Biochemist: The target is a GIY-YIG nuclease family protein from Bacillales: MYDQLKQIIDNQVTYENWHDALKSVHAIYLITDLTEGRQYVGSAYGADSLFQRWKTYVETKHGNNKRLIKYLIEHPDYYHQFQFSILQVIPKTILQKEVIDLENLYKEKLGTRLANGLNEN

The starting nanobody, numbered sequentially, is: QVQLVESGGGLVQAGGSLRLSCAASRSINNIMGVGWYRQAPGKQRELVADIFANGITNYADSVKGRFTIARDNAKNTAYLQMNSLKPEDTAVYYCNAKTLFPGLQDLWGQGTQVTVSS

Here is the predicted structure of the unmutated complex.
Amino acid sequence: MYDQLKQIIDNQVTYENWHDALKSVHAIYLITDLTEGRQYVGSAYGADSLFQRWKTYVETKHGNNKRLIKYLIEHPDYYHQFQFSILQVIPKTILQKEVIDLENLYKEKLGTRLANGLNEN
Amino acid sequence: QVQLVESGGGLVQAGGSLRLSCAASRSINNIMGVGWYRQAPGKQRELVADIFANGITNYADSVKGRFTIARDNAKNTAYLQMNSLKPEDTAVYYCNAKTLFPGLQDLWGQGTQVTVSS
Repeated sequence: MYDQLKQIIDNQVTYENWHDALKSVHAIYLITDLTEGRQYVGSAYGADSLFQRWKTYVETKHGNNKRLIKYLIEHPDYYHQFQFSILQVIPKTILQKEVIDLENLYKEKLGTRLANGLNEN
Repeated sequence: QVQLVESGGGLVQAGGSLRLSCAASRSINNIMGVGWYRQAPGKQRELVADIFANGITNYADSVKGRFTIARDNAKNTAYLQMNSLKPEDTAVYYCNAKTLFPGLQDLWGQGTQVTVSS
């Protein structure tokens, strides 16, 4: 959940092992808004581990994603119900094209680009 | 639901060795980190060793050079090799896993007793 993730990310000394865990992983990840069941598929790859990418969500709530920004303008408190999870761990050396292909596969399977999803494209 | 089951504990003489195993009921590909903790009677639970998905390991100062942690993703298993055991290593040893599915969770095993006789 967002509040748990924020507590972990903001408190390195208390959660040093969680910081190390999140920095160890590159992934295709899933955000589920438990308020309405809407889903967003994203990725952390290349120079950015899951820690760096999810820290952006802690800081901004929307991760700088266009449709999530609009969603939280309409529903300012829904970010409290964002559940963060991994769909697939990916190698650090993965090519950008391969990441795009995996994201598209999950977006299609989960319907996240449809009206009831949270992916722009 | 992921379940953790420890094995390999028991009674051993000082200077001996034991190998603890932690088996996960599901693939550990969704597990970012695995750790071993121990708790002696009347003491707080303490980290012994952990290993992360990128292979980085950490050890408590009291076990460095004697204990080795490893994970085998193909077998969904983590291991703690304990060499040169001392009476002060006597404790219940717990496996911990950090997972992100369905969300951020610390999973704990039931524990296995290690007793080192002088």

Structural biologist: Every structure and binding outcome here is computed, and none comes from an assay.

Biochemist: The first round puts phenylalanine in place of Lys98 and tyrosine in place of Gly103, both in the binder's CDR3. Lys98 rests against target Asn17, Trp18 and Ala21; Gly103 grazes target Phe84. Would this strengthen the grip?

Structural biologist: No, the predicted grip weakens greatly, and no reliable complex emerges. Either ring might crowd the interface.

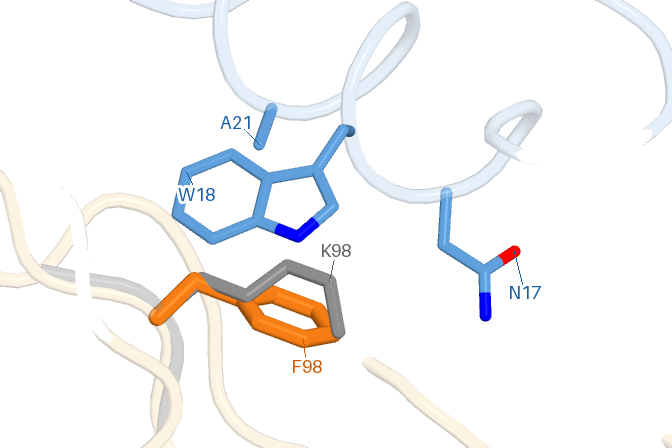
Phenylalanine in place of Lys98, overlaid on the parent's pose near target Asn17, Trp18 and Ala21, with the old side chain gray, the new orange and the target blue. Throughout, dashed lines are the polar contacts of just the one model drawn; the text goes by what most predictions agree on, which may be fewer bonds.

Biochemist: What's the outcome of histidine in place of Asn29, in CDR1, and lysine in place of Leu100, in CDR3? Asn29 brushes target Val89; Leu100 nestles against target Leu22, Trp54 and Ile86.

Structural biologist: A large predicted reduction, with no convincing pose. Burying a charge among those hydrophobic residues is probably costly, though histidine may contribute.

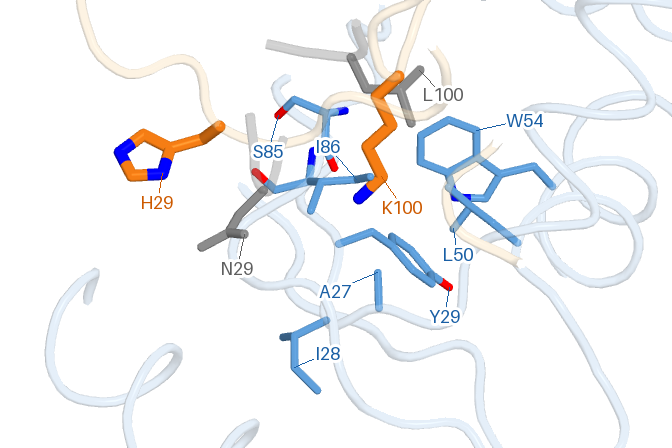
Lysine in place of Leu100 and histidine in place of Asn29, overlaid on the parent's pose near target Trp54 and Ile86.

Biochemist: What verdict would you give serine in place of Lys98 and asparagine in place of Thr99? The lysine lies along target Asn17, Trp18 and Ala21, while Thr99 skims Trp18.

Structural biologist: Unfavourable; predicted binding falls steeply and the pose is uncertain. Neither a ring nor a short side chain has worked at 98, suggesting lysine's long, flexible stem matters, although both came with other substitutions.

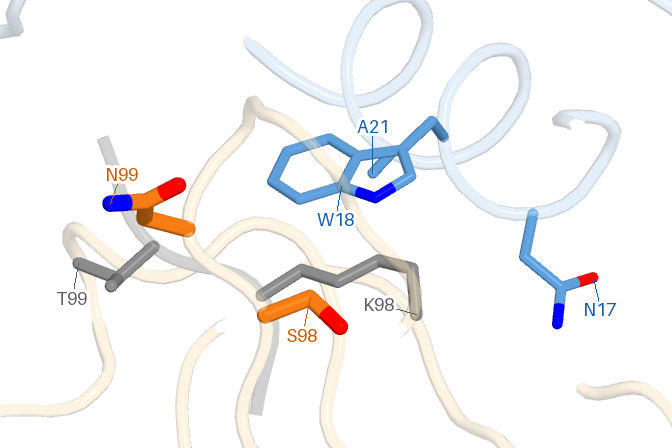
Serine in place of Lys98 and asparagine in place of Thr99, overlaid on the parent's pose near target Asn17, Trp18 and Ala21.

Biochemist: What's your estimate for glycine in place of Ala53, in CDR2, and isoleucine in place of Leu100? Ala53 lightly touches target Ser24 and Val25; Leu100 occupies the patch around target Trp54.

Structural biologist: Binding weakens, by this estimate. Gly53 makes a backbone hydrogen bond to target Ser24. Ile100 contacts target Trp54, Ser85 and Ile86, pairing backbones with Ile86, and binder Leu104 reaches target Ile8. But position 100 leaves target Leu22, and binder Asp50 loses its hydrogen bond to target Asn17. The contacts don't clearly explain the decline.

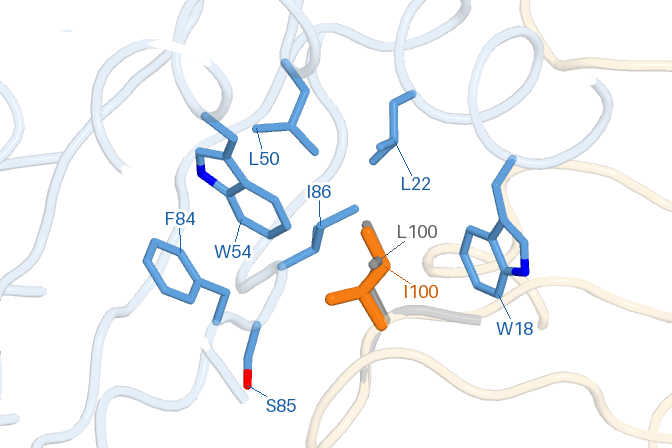
Isoleucine in place of Leu100, near target Leu22, Trp54, Ser85 and Ile86.

Biochemist: Should serine in place of Thr99 and glycine in place of Asp106 go into affinity maturation? Both CDR3 residues meet target Trp18, Thr99 faintly, Asp106 through packing and a hydrogen bond.

Structural biologist: No; they seem to undermine predicted binding badly, leaving no dependable pose. Glycine removes the carboxylate that probably accepts the tryptophan's ring NH.

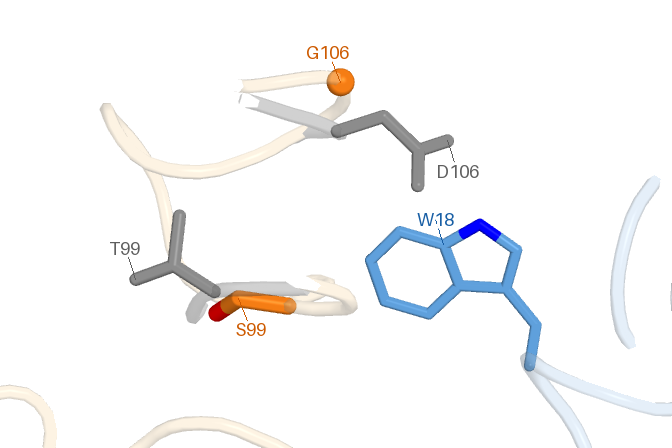
Glycine in place of Asp106 and serine in place of Thr99, overlaid on the parent's pose near target Trp18.

Biochemist: Would serine in place of Met32, in CDR1, and tyrosine in place of Phe52, in CDR2, strengthen the grip? Met32 spans target Trp18, Ala21, Leu22 and Val25; Phe52 covers target Asp20 and Ala21.

Structural biologist: No, the modelled grip is far weaker, without a settled pose. A small polar serine would probably leave that hydrophobic helix face uncovered.

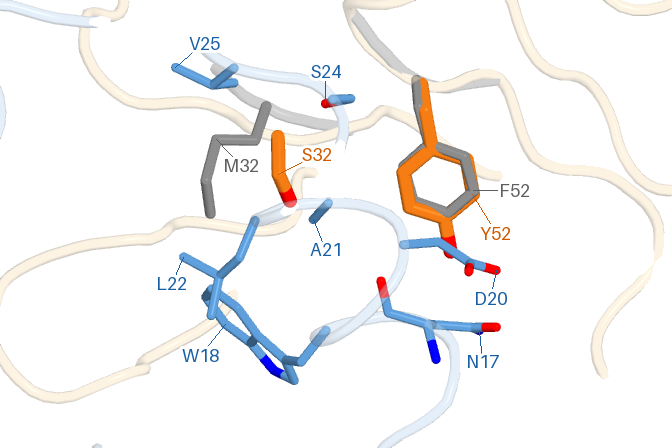
Tyrosine in place of Phe52 and serine in place of Met32, overlaid on the parent's pose near target Trp18, Asp20, Ala21 and Val25.

Biochemist: What comes of valine in place of Asn30, in CDR1, and proline in place of Leu104, in CDR3? Asn30 grazes target Ile86. Leu104 contacts target Gln4, Leu5 and Trp18, its backbone hydrogen-bonding to Gln4.

Structural biologist: A predicted improvement, and this becomes the parent. Val30 packs against target Ile86 and Val89. Pro104 trades Leu5 for Ile8, keeping its other contacts, and binder Met32 gains a backbone hydrogen bond to target Ser24. Valine plausibly suits the nonpolar strand while proline stiffens the loop; their shares are inseparable.

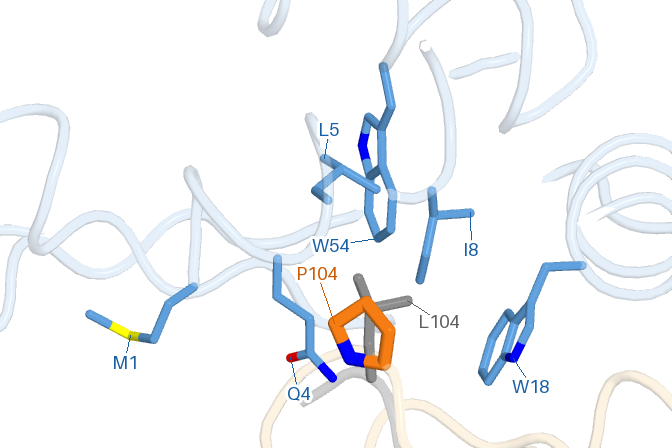
Proline in place of Leu104, near target Gln4, Leu5, Ile8 and Trp18.

Biochemist: What's your verdict on arginine in place of Phe52 and tyrosine in place of Asp106? Phe52 now covers target Asn17, Asp20 and Ala21; Asp106 hydrogen-bonds to target Trp18.

Structural biologist: Unfavourable; computed binding drops sharply, with no trustworthy arrangement. Any attraction between arginine and Asp20 apparently cannot offset losing the ring, the carboxylate or both.

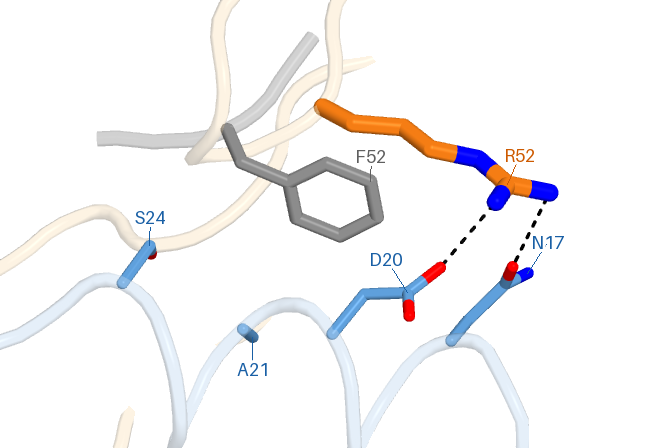
Arginine in place of Phe52, near target Asn17, Asp20, Ala21 and Ser24.

Biochemist: What's your estimate for valine in place of Pro104 and leucine in place of Asp106? Both touch target Trp18, and the proline also meets target Gln4 and Ile8.

Structural biologist: Binding weakens greatly, by this estimate, and the pose is unresolved. Leucine's side chain cannot hydrogen-bond to the tryptophan, and valine may loosen the loop.

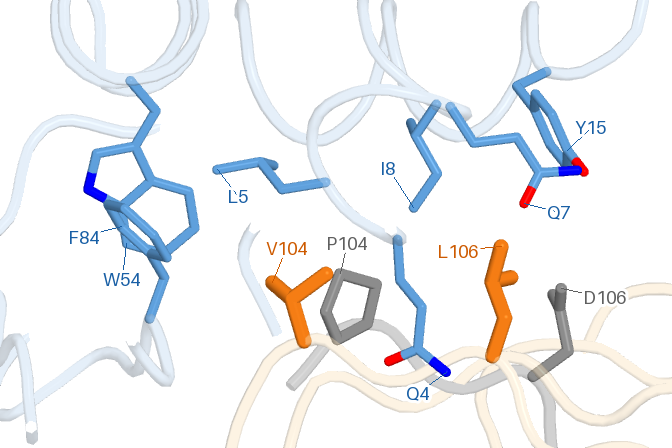
Valine in place of Pro104 and leucine in place of Asp106, near target Gln4, Leu5 and Ile8.

Biochemist: Should we adopt glycine in place of Met32 and leucine in place of Asp106? These hold the target's Trp18-to-Val25 face and the Trp18 hydrogen bond, respectively.

Structural biologist: No; predicted binding suffers heavily, and no credible complex forms. Glycine presumably leaves a cavity. Every replacement of Asp106 has also fared badly, though never alone.

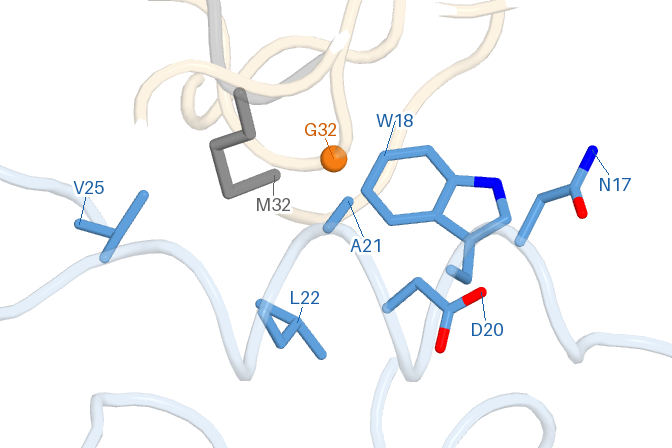
Glycine in place of Met32, overlaid on the parent's pose near target Trp18, Ala21, Leu22 and Val25.

Biochemist: Would tyrosine in place of Phe52 and proline in place of Gly103 tighten the grip? Phe52 covers target Asn17, Asp20 and Ala21; Gly103 skims target Met1 and Phe84.

Structural biologist: No, the predicted grip weakens. Tyr52 retains Asp20 and Ala21 but loses Asn17. Pro103 meets target Gln4 and binder Pro102 meets target Ser85, but Pro104 loses its hydrogen bond to Gln4. Three consecutive prolines may distort the loop.

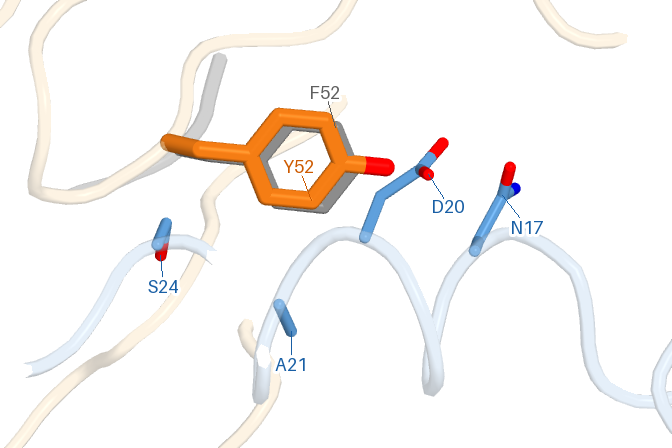
Tyrosine in place of Phe52, near target Asn17, Asp20, Ala21 and Ser24.

Biochemist: What's the outcome of methionine in place of Leu100 and threonine in place of Phe101? Leu100 touches target Trp54 and Ile86; its CDR3 neighbour has no lasting contact.

Structural biologist: An improvement in the prediction, giving a new parent. Met100 adds target Phe84 and Ser85 and pairs backbones with Ile86, which Thr101 brushes and binder Met32 now reaches. Binder Asn29 pairs backbones with target Val89, although Val30 leaves that residue and Pro104 loses its Gln4 bond. Flexible, unbranched methionine may fit better than leucine or isoleucine, but threonine could contribute.

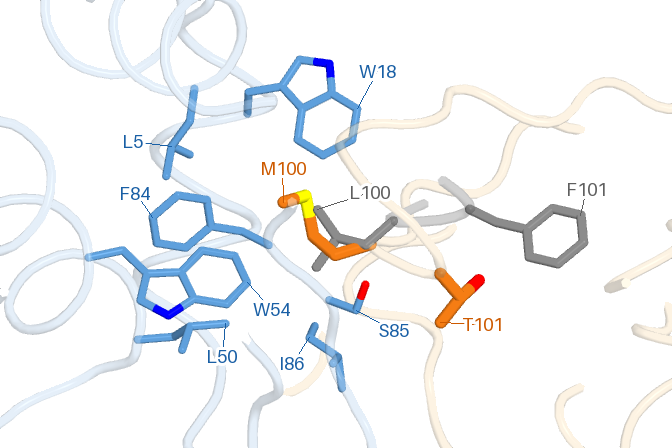
Methionine in place of Leu100 and threonine in place of Phe101, near target Trp54, Phe84, Ser85 and Ile86.

Biochemist: What verdict would you give tyrosine in place of Asn29 and arginine in place of Gly103? In this parent, they make backbone hydrogen bonds with target Val89 and Phe84, respectively.

Structural biologist: Unfavourable; predicted binding goes far down. Both bonds vanish: Tyr29 makes no stable contact, and Arg103 only grazes target Gln4 and Gln83. Binder Phe52 and Asn54 gain interactions with target Ser24, but Met100 leaves target Ser85. Bulk probably pushes the loops off the strand.

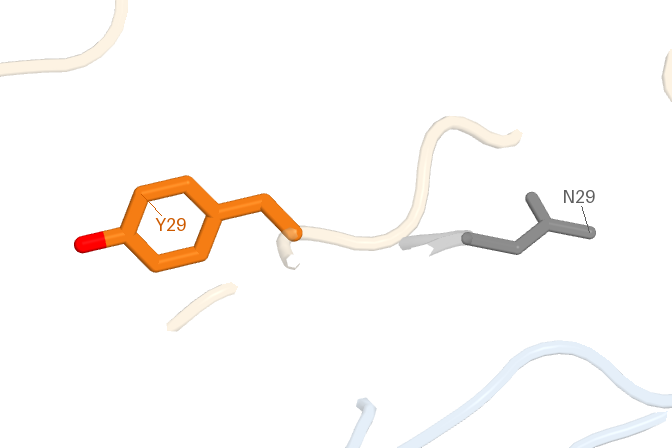
Tyrosine in place of Asn29, with the parent overlaid on the new pose and no target residue close enough to draw.

Biochemist: What's your estimate for glutamine in place of Asn29 and leucine in place of Phe52? Asn29 bonds with target Val89; Phe52 lies over target Asp20 and Ala21.

Structural biologist: Binding weakens, by this estimate. Gln29 merely brushes Val89, and Leu52 trades Ala21 for target Ser24. Binder Lys98 also loses Ala21, and Met32 its Ser24 bond. A flat ring may seat better over the small alanine.

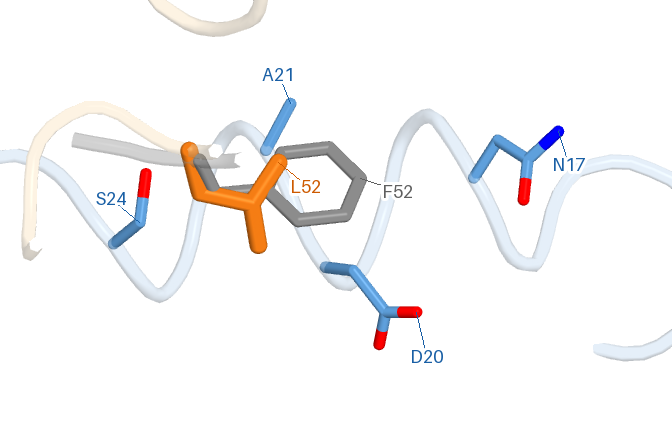
Leucine in place of Phe52, near target Asn17, Asp20, Ala21 and Ser24.

Biochemist: Should we adopt leucine in place of Met32 and tyrosine in place of Asn58, in CDR2? Met32 touches target Trp18, Ala21, Leu22, Ser24, Val25 and Ile86; Asn58 grazes target Asp20.

Structural biologist: Optional; predicted binding seems about the same, so the parent stays. Leu32 keeps Ala21, Val25 and Ile86, while Tyr58 finds no steady partner. Binder Asp50 regains its bond to target Asn17, but Asn29, Lys98 and Met100 shed contacts. Leucine probably supplies the hydrophobic bulk that serine and glycine lack.

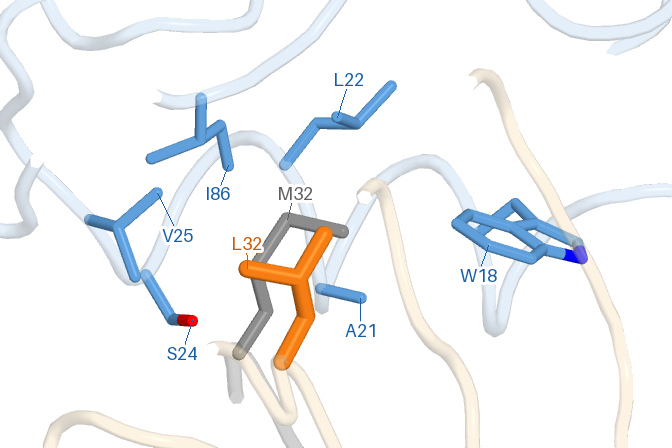
Leucine in place of Met32, near target Trp18, Ala21, Val25 and Ile86.

Biochemist: Would glycine in place of Asn54, in CDR2, and leucine in place of Gly103 strengthen the grip? Asn54 leans on target Ser24; Gly103 pairs backbones with target Phe84.

Structural biologist: No, the modelled grip weakens severely. Gly54 hardly reaches Ser24, though binder Phe52 moves onto it. Leu103 loses the pairing and skims target Met1 and Gln4, while binder Met32, Lys98 and Met100 lose contacts too. Position 103 may have no room for a side chain.

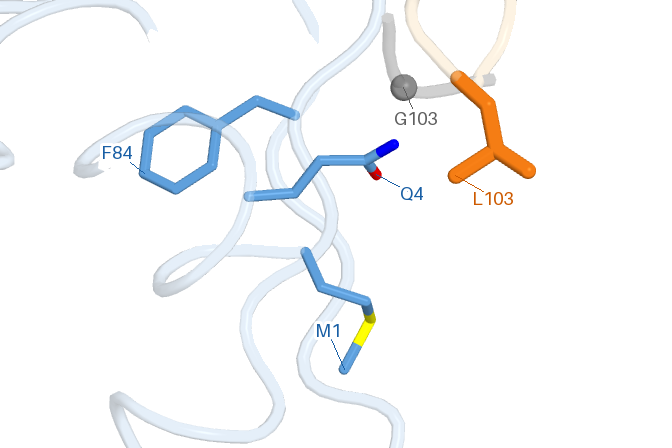
Leucine in place of Gly103, near target Met1, Gln4 and Phe84.

Biochemist: What comes of valine in place of Ile31, in CDR1, and serine in place of Pro104? Ile31 brushes target Val89; Pro104 sits against target Gln4, Ile8 and Trp18.

Structural biologist: A large predicted reduction, with no well-defined pose. Serine gives up both nonpolar surface and rigidity, making it the likelier cause.

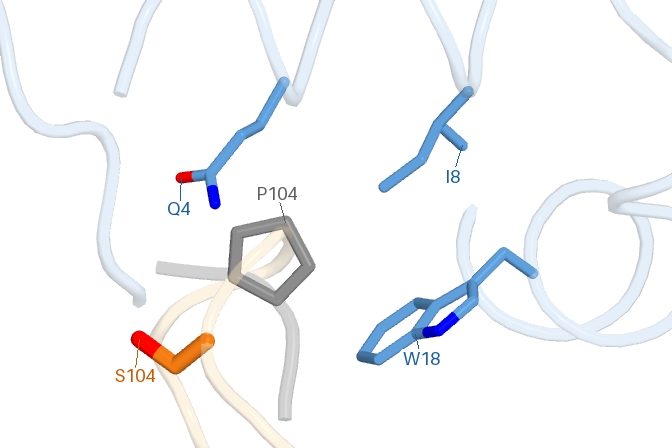
Serine in place of Pro104, near target Gln4, Ile8 and Trp18.

Biochemist: What's your verdict on arginine in place of Ile56, in CDR2, and leucine in place of Pro102, in CDR3? Ile56 has no regular contact; Pro102 rests on target Gln83.

Structural biologist: Favourable; predicted binding goes up, and both are kept. Arg56 forms a salt bridge with target Asp20, and Leu102 stays on Gln83. Binder Asp50 regains its bond to target Asn17, while Asn29 loses target Val89 and Met100 loses target Phe84. Adding a complementary charge without sacrificing Phe52 plausibly helps, though leucine may share the credit.

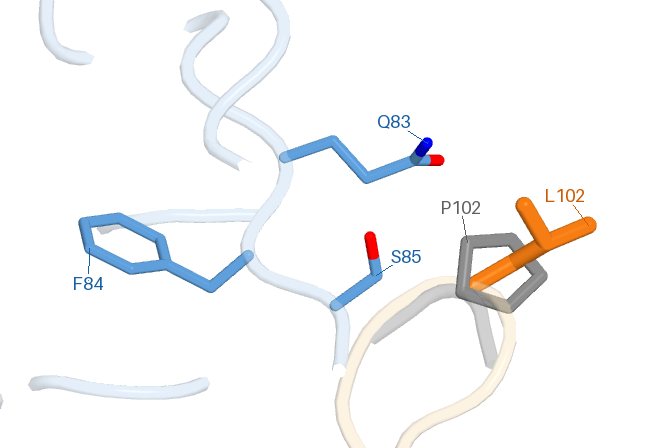
Leucine in place of Pro102, near target Gln83, Phe84 and Ser85.

Biochemist: Which design is best overall?

Structural biologist: That last one, carrying Val30, Arg56, Met100, Thr101, Leu102 and Pro104. It is predicted to bind far better than the start, with a confidently modelled interface: QVQLVESGGGLVQAGGSLRLSCAASRSINVIMGVGWYRQAPGKQRELVADIFANGRTNYADSVKGRFTIARDNAKNTAYLQMNSLKPEDTAVYYCNAKTMTLGPQDLWGQGTQVTVSS

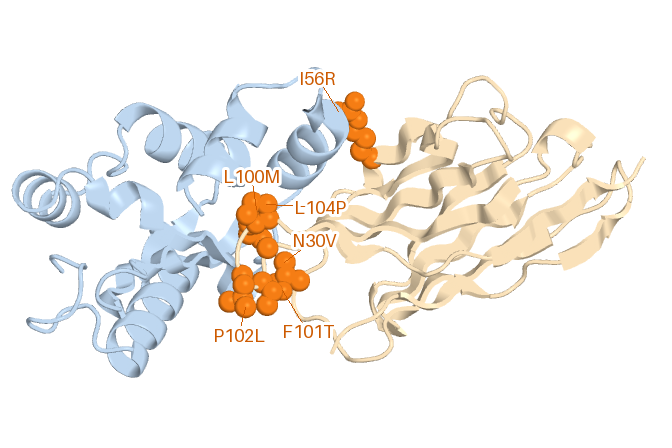
The final complex, with the target pale blue, the binder pale orange and side chains differing from the start as orange spheres.

Biochemist: What does this target want from a binder?

Structural biologist: The predictions favour nonpolar coverage of its helices and strand edge: methionine or leucine at binder position 32 over target Ala21 and Val25, Met100 against target Trp54 and Ile86, Val30 against target Ile86 and Val89, and Pro104 against target Ile8 and Trp18. Binder Phe52 and Lys98 cover target Ala21, and Gly103 pairs backbones with target Phe84.

They also favour well-placed polar partners: binder Asp106 for target Trp18, Asp50 and framework Tyr37 for target Asn17, and Arg56 for target Asp20. They argue against tiny residues at 32, charge at 100, serine at 104, larger residues at 29 or 103, and replacing Phe52, Lys98 or Asp106. Since the substitutions all come in pairs, each single-position preference remains an inference.